User: The target is the double-stranded RNA-binding motif (DRBM) domain of Arabidopsis thaliana Double-stranded RNA-binding protein 1, and the binder is a nanobody.

Target sequence: VFKSRLQEYAQKYKLPTPVYEIVKEGPSHKSLFQSTVILDGVRYNSLPGFFNRKAAEQSAAEVALRELAK

Starting nanobody: EVQLLESGGGEVQPGGSLRLSCAASGFIIRVRRMSWYRQAPGKQREWVSTIYPGGSTEYAESVKGRFTISRDNAKNTLYLQMSSLRAEDTAVYYCARANTNTTDIGDTEGLVWGQGTLVTVKP

In silico complex, binder last:
């Protein structure tokens, strides 16, 4: 939901598609994830400690959308 | 802390030029819809110009061809270049940041505002 909404924002203003970075820590069976989304060069960091990549990316997109709504 | 600080206002003769600046802090203007508004004494605040994420621009008919909105994303600063100034351009000029809930050009609700800079065009 959040990733789609951020993509819609970028498309509305003809910005590049948002790009997600992932930081993975811990052993492979207990990995924790954090993501950063880059919107036209502006970085938004997710909360830490997600159990999968997709959840971390949604958190980064949510952070971006909350900032844009301020 | 989010701040918008306008500068560059002053007195000018009709036909003259001024460049207004709005230094933004606490957010990155490149991905935000940014606008100039103005308010003449005794009048409602009116929309002047907007620059969108991605760089497209719009202008009120009263200033089209005379005013240019621009930004320097590296300096996080919004500009309004005013030319061919007229007495009716006398006003306090405000920098404003829109949010994703602001739907219409000219809507003044929900915006973050600077303190304004006075432009006086003397006869």
């Amino acid at each position: 939901v959040f990733k789609s909404r951020l993509q819609e924002y970028a498309q509305k203003y003809k910005l590049p598609t948002p790009v997600y970075e992932i930081v993975k820590e811990g052993p492979s069976h207990k990995s924790l994830f954090q993501s950063t989304v880059i919107l036209d060069g502006v970085r938004y960091n997710s909360l830490p400690g997600f159990f999968n990549r997709k959840a971390a990316e949604q958190s980064a997109a949510e952070v971006a959308l909350r900032e844009l709504a301020k | 802390e989010v701040q918008l600080l306008e500068s560059g206002g002053g007195e000018v003769q009709p036909g003259g030029s001024l460049r207004l600046s709005c230094a933004a802090s606490g957010f990155i203007i490149r991905v935000r819809r940014m606008s100039w508004y103005r308010q003449a004494p005794g009048k409602q605040r009116e929309w002047v110009s907007t620059i969108y994420p991605g760089g497209s621009t719009e202008y009120a008919e009263s200033v089209k061809g005379r005013f240019t909105i621009s930004r320097d994303n590296a300096k996080n600063t919004l500009y309004l270049q005013m030319s061919s100034l007229r007495a009716e351009d006398t006003a306090v000029y405000y920098c404003a940041r829109a949010n994703t809930n602001t739907t219409d050009i000219g809507d003044t609700e929900g915006l973050v505002w600077g303190q304004g800079t006075l432009v006086t065009v003397k006869p």

Where is the site?

Advisor: It spans the target's helical residues Tyr9, Tyr13 and Glu67 to Ala69, strand residues Leu39 and Val42, and loop residues Leu15, Asp40 and Lys70. Numbering is sequential along each chain, with no antibody scheme. All structures and binding effects here are computed, not measured.

User: The starting design is our first reference. Its CDR2 residue Tyr52 rests against target Tyr13. Does Tyr52→Val impair binding?

Advisor: Yes, predicted binding is severely impaired. No reliable pose emerges, perhaps because valine is too short to replace the ring in this background.

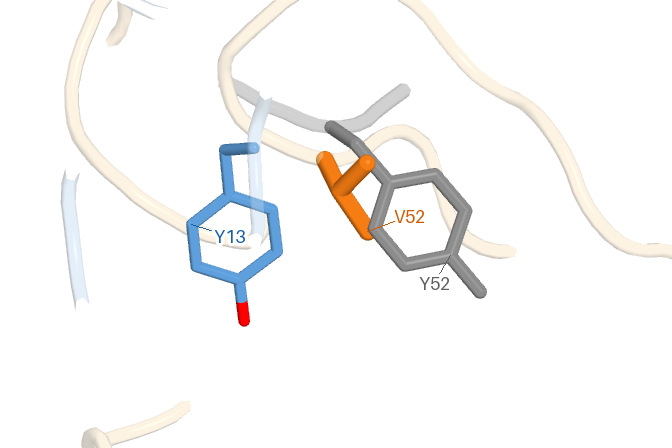
Tyr52→Val beside target Tyr13, with the old side chain gray, the new one orange and target residues blue. These views use one predicted model apiece and draw its polar contacts as dashes; only those that persist from model to model count as bonds in the text.

User: Binder Ile28, in CDR1, contacts target Val42. Does Ile28→Phe improve binding?

Advisor: No, it makes predicted binding worse. The nanobody docks differently, with Phe28 against target Leu15, Pro16 and Asp40 and its backbone hydrogen-bonded to Asp40. That arrangement may fit less well overall.

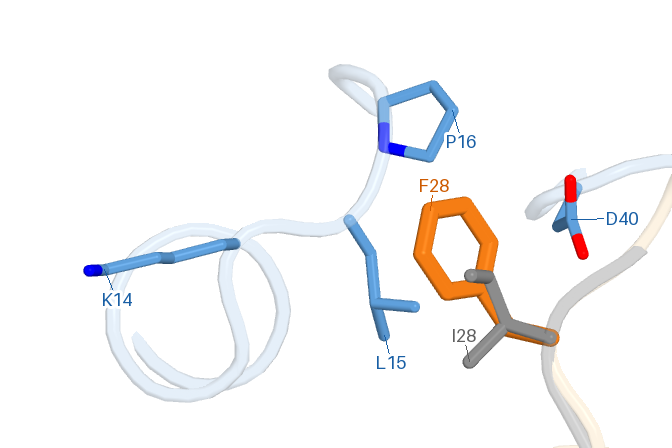
Ile28→Phe near target Lys14, Leu15, Pro16 and Asp40, with the old binder overlaid on the new pose.

User: Binder Val31 touches target Leu39 and Val42, and its backbone hydrogen-bonds to Tyr9. Binder Gly54 grazes target Tyr13 and Leu15, while Asn99 in CDR3 meets target Ala69 and Lys70. True or false: Val31→Tyr + Gly54→Asp + Asn99→Asp would favor binding.

Advisor: False; it is predicted to disfavor binding strongly. There is no dependable pose. Added bulk or negative charge could be responsible, but no single substitution can be blamed.

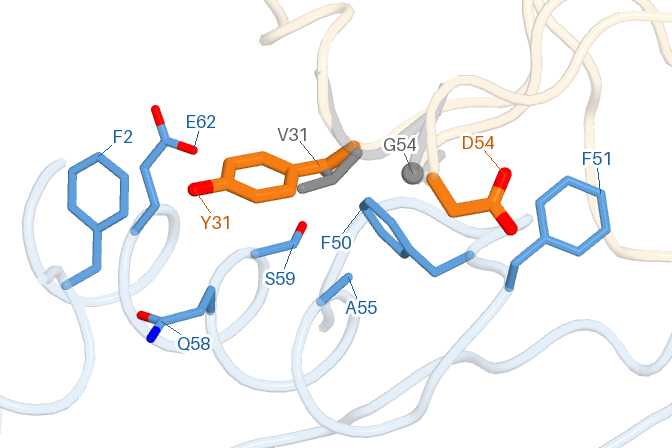
Val31→Tyr + Gly54→Asp, with the old binder overlaid on the new pose and target Phe2, Phe50, Phe51 and Glu62 among the residues drawn.

User: Does Gly54→His, replacing the glycine that skims target Tyr13 and Leu15, impair binding?

Advisor: Yes, modelled binding drops sharply. The pose becomes uncertain, suggesting that a large side chain is hard to accommodate here.

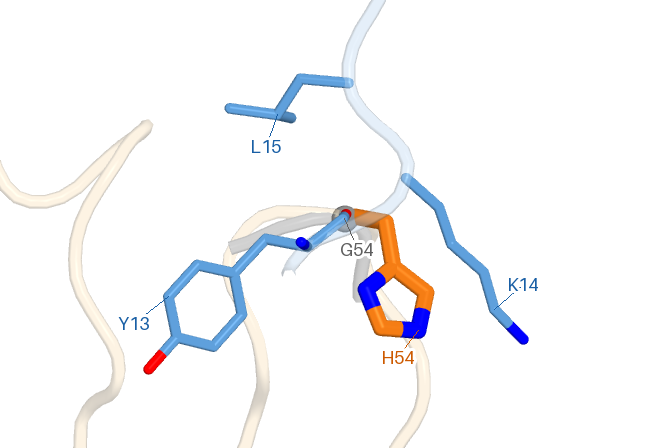
Gly54→His with target Tyr13, Lys14 and Leu15.

User: Back at the contact with target Val42, does Ile28→Leu improve binding?

Advisor: No, it makes predicted binding far worse. No convincing pose is found, and the contacts do not explain why moving one branch costs so much.

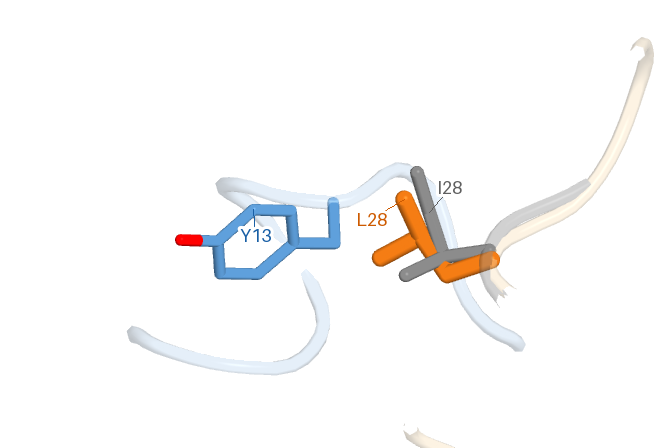
Ile28→Leu with target Tyr13, the old binder overlaid on the new pose.

User: True or false: relative to the reference, Tyr52→Phe, at the contact with target Tyr13, would favor binding.

Advisor: False; computed binding is much weaker. The ring still meets target Tyr13, and binder Val31 and Thr100 gain contacts with target Leu68. However, binder Arg30 loses its packing against target Asp40, as does binder Asn99 against target Ala69 and Lys70. Removing the hydroxyl may shift how the loops sit.

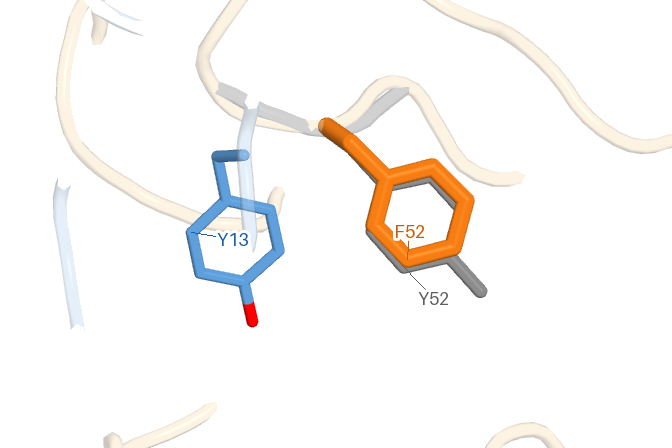
Tyr52→Phe beside target Tyr13.

User: Binder Thr100, in CDR3, lies against target Tyr9 and Leu68 and shares a backbone-to-backbone hydrogen bond with Leu68. Does Thr100→Met impair binding?

Advisor: No, it improves predicted binding, and this design becomes the reference. Methionine keeps those interactions and also reaches target Leu65 and Ala69. Its long, flexible, nonpolar side chain probably fills this hydrophobic patch better than threonine can.

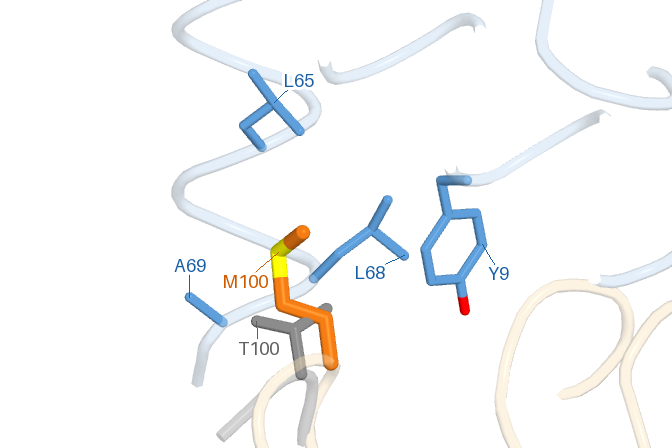
Thr100→Met with target Tyr9, Leu65, Leu68 and Ala69.

User: Binder Ile28 still touches target Val42. Does Ile28→Tyr improve binding?

Advisor: Yes, slightly, in the prediction, so Tyr28 joins the reference. It also rests on target Val42. The contacts do not explain why it fares better than phenylalanine, although the background now includes Met100.

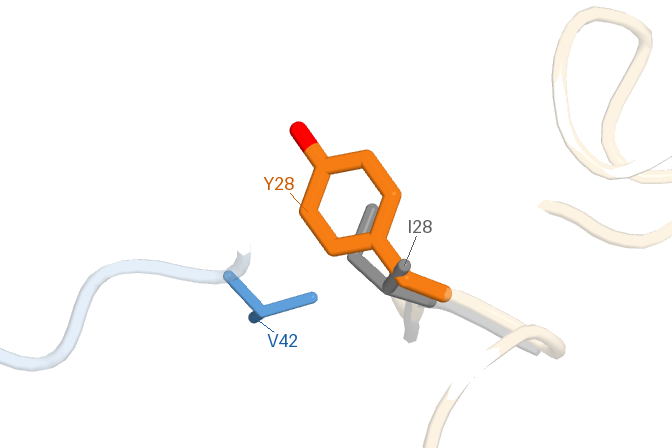
Ile28→Tyr beside target Val42.

User: Binder Gly54 only brushes target Tyr13 and Leu15. True or false: Gly54→Tyr would favor binding.

Advisor: False; it is expected to disfavor binding greatly. The tyrosine contacts target Tyr13 and Lys14, while binder Val31 gains target Leu15 and binder Arg33 gains target Tyr13. Extra contacts need not mean a better fit: as with histidine, the loop may miss glycine's small size or backbone freedom.

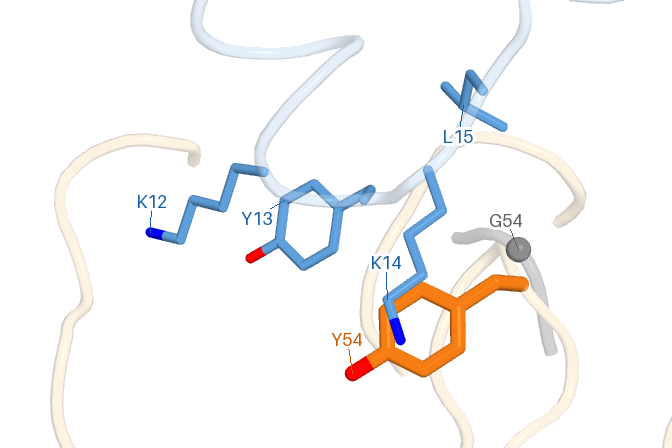
Gly54→Tyr with target Lys12, Tyr13, Lys14 and Leu15.

User: Binder Tyr28 touches target Val42, Met100 covers the hydrophobic patch, and Thr102 has no lasting target contact. Does Tyr28→Ile + Met100→Ser + Thr102→Tyr impair binding?

Advisor: Yes, predicted binding is impaired. Ser100 keeps the backbone bond but no longer reaches target Leu65 or Ala69, a plausible cause that this trial does not isolate. Ile28 meets target Val42, and Tyr102 finds no steady partner. Binder Arg30 trades packing against target Val42 for a hydrogen bond to the target's Gly41 backbone.

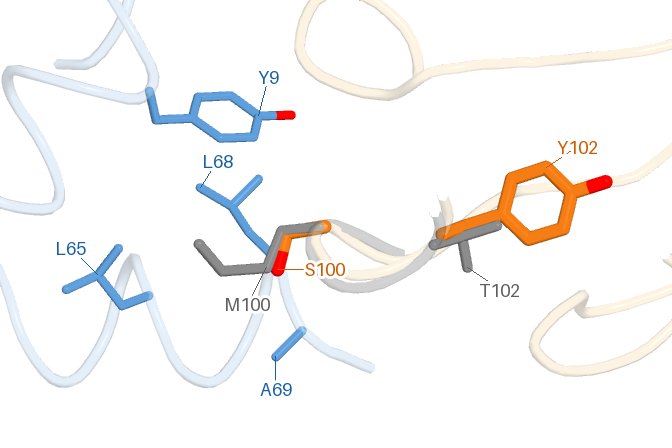
Met100→Ser + Thr102→Tyr with target Tyr9, Leu65, Leu68 and Ala69.

User: Does Tyr52→Met, replacing the ring that leans on target Tyr13, improve binding?

Advisor: No, it is predicted to be roughly neutral, and the reference stays. Methionine also contacts target Tyr13, so an aromatic ring appears dispensable in this background.

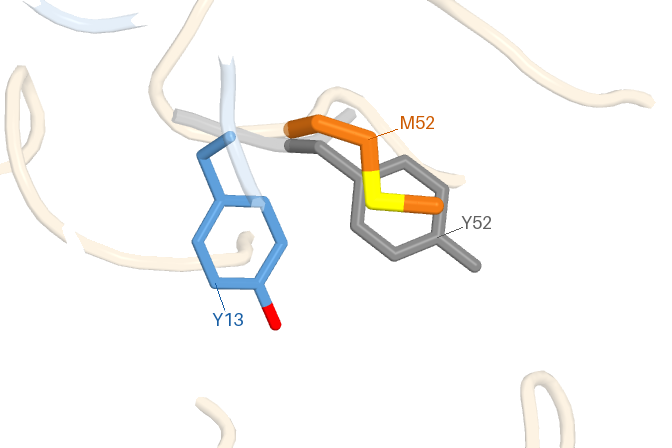
Tyr52→Met beside target Tyr13.

User: Binder Arg32 hydrogen-bonds to the backbone of target Glu67, Leu68 and Lys70 and lies against Leu68. Tyr52 meets target Tyr13, and Asn99 meets target Ala69 and Lys70. True or false: Arg32→Tyr + Tyr52→Val + Asn99→Met would favor binding.

Advisor: False; modelled binding is far worse. No trustworthy pose remains. Tyrosine is unlikely to reproduce arginine's hydrogen bonds, though the other substitutions may contribute.

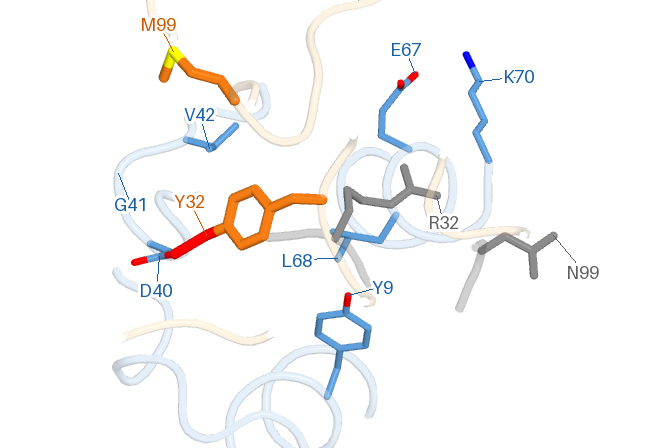
Arg32→Tyr + Asn99→Met with target residues including Tyr9, Glu67, Leu68 and Lys70.

User: Binder Ala98 lightly touches target Lys70, and Tyr52 and Asn99 have the contacts just described. Does Tyr52→Val + Ala98→Leu + Asn99→Ser impair binding?

Advisor: No, it improves predicted binding, and all three enter the reference. Val52 contacts target Tyr13, Leu98 only grazes target Lys70, and Ser99 hydrogen-bonds to the backbone of target Ala69. Binder Arg33 gains packing and a hydrogen bond with target Tyr13, and binder Pro53 reaches target Tyr9. The loops may settle differently together, since Val52 alone is very unfavorable in the starting design.

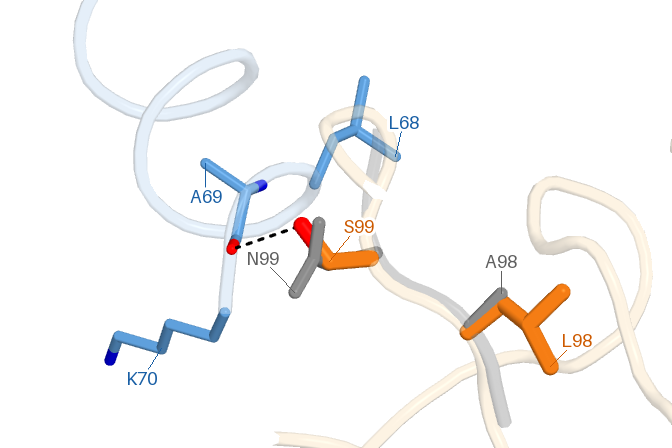
Ala98→Leu + Asn99→Ser with target Leu68, Ala69 and Lys70.

User: Binder Ser99 now bonds to the backbone of target Ala69. Does Ser99→Asn improve binding?

Advisor: No, the computed effect is roughly neutral, so Ser99 stays. Asparagine rests against target Ala69, and binder Pro53 loses target Tyr9. Neither that contact nor serine's hydrogen bond seems essential to the preceding gain.

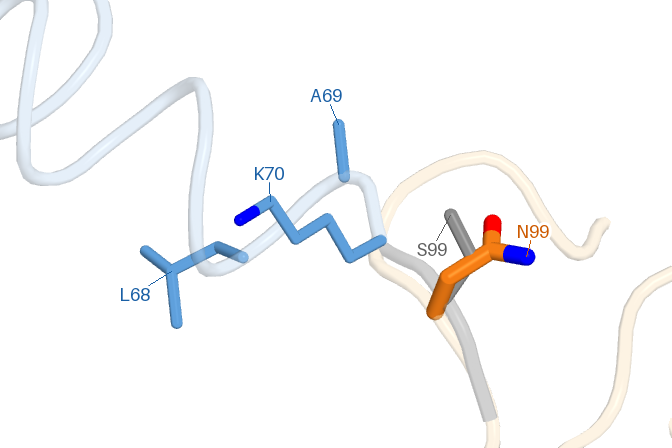
Ser99→Asn with target Leu68, Ala69 and Lys70.

User: Binder Ser56 has no stable target contact, Ser99 bonds to target Ala69, and Met100 occupies the hydrophobic patch. True or false: Ser56→Asn + Ser99→Asn + Met100→Ser would favor binding.

Advisor: False; it is predicted to disfavor binding. Ser100 touches target Leu68 and hydrogen-bonds to the Leu68 and Ala69 backbone, but gives up packing against target Tyr9, Leu65 and Ala69. Binder Pro53 also loses target Tyr9. Asn56 finds no steady partner, and Asn99, again against target Ala69, is neutral alone, so losing methionine is the likeliest cause.

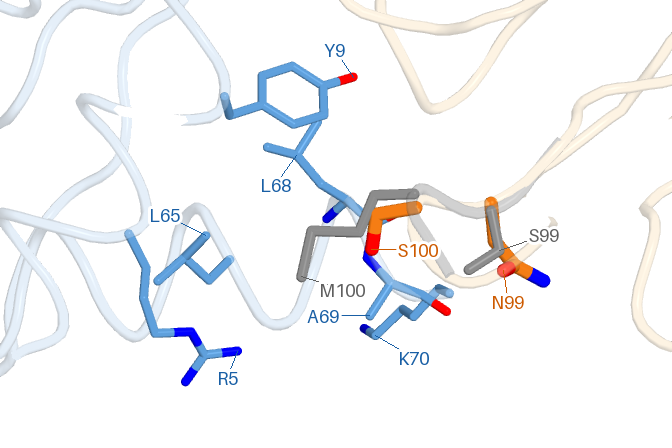
Ser99→Asn + Met100→Ser with target Arg5, Tyr9, Leu65, Leu68, Ala69 and Lys70.

User: Binder Tyr28 rests on target Val42. Does Tyr28→Gly impair binding?

Advisor: No; predicted binding is left about intact, and the reference keeps Tyr28. Glycine hardly reaches target Val42. Binder Arg33 loses its hydrogen bond to target Tyr13 and binder Pro53 loses target Tyr9, while binder Arg30 gains packing against target Asp40, which may compensate.

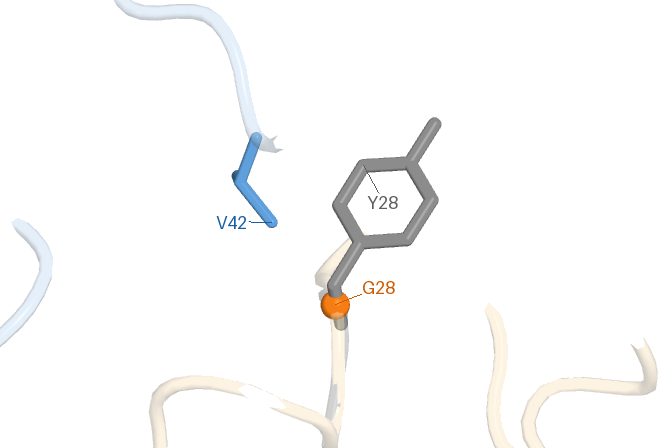
Tyr28→Gly beside target Val42.

User: Which design is best overall?

Advisor: The one carrying Ile28→Tyr + Tyr52→Val + Ala98→Leu + Asn99→Ser + Thr100→Met. It is predicted to bind far better than the start, with a confidently modelled interface.

Final sequence: EVQLLESGGGEVQPGGSLRLSCAASGFYIRVRRMSWYRQAPGKQREWVSTIVPGGSTEYAESVKGRFTISRDNAKNTLYLQMSSLRAEDTAVYYCARLSMNTTDIGDTEGLVWGQGTLVTVKP

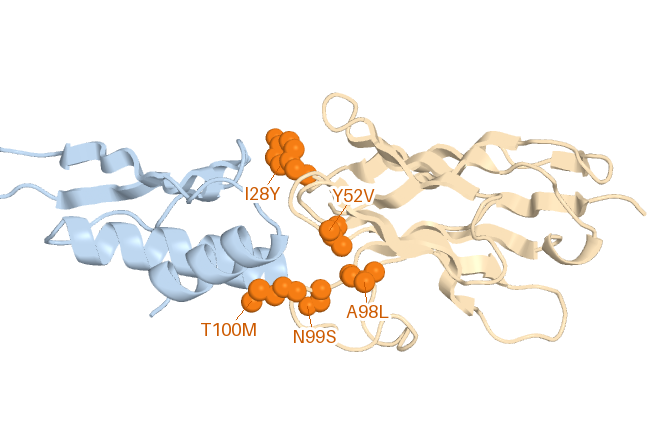
The final complex, with the target pale blue, the binder pale orange and side chains that differ from the start as orange spheres.

User: What does this target want from a binder?

Advisor: The predictions favor a long nonpolar side chain, here methionine, at binder position 100, covering target Tyr9, Leu65, Leu68 and Ala69. Binder Val31 adds compact packing against target Leu39 and Val42, as Pro53 does against target Tyr9, Tyr13 and Leu15. Binder arginines supply polar contacts: Arg30 forms a salt bridge with target Asp40, Arg33 bonds to target Tyr13, and Arg32 and Arg97 hold the target's C-terminal backbone. None of these supporting residues is tested alone.

Binder position 52 meets target Tyr13, but the side chain it accepts appears to depend on the surrounding sequence. Position 99 takes serine or asparagine. Position 28 tolerates tyrosine or glycine in later designs, although leucine and phenylalanine fare poorly in the starting one. The predictions argue against bulky residues at 54 and, from combined substitutions only, against serine at 100 or tyrosine at 31 or 32.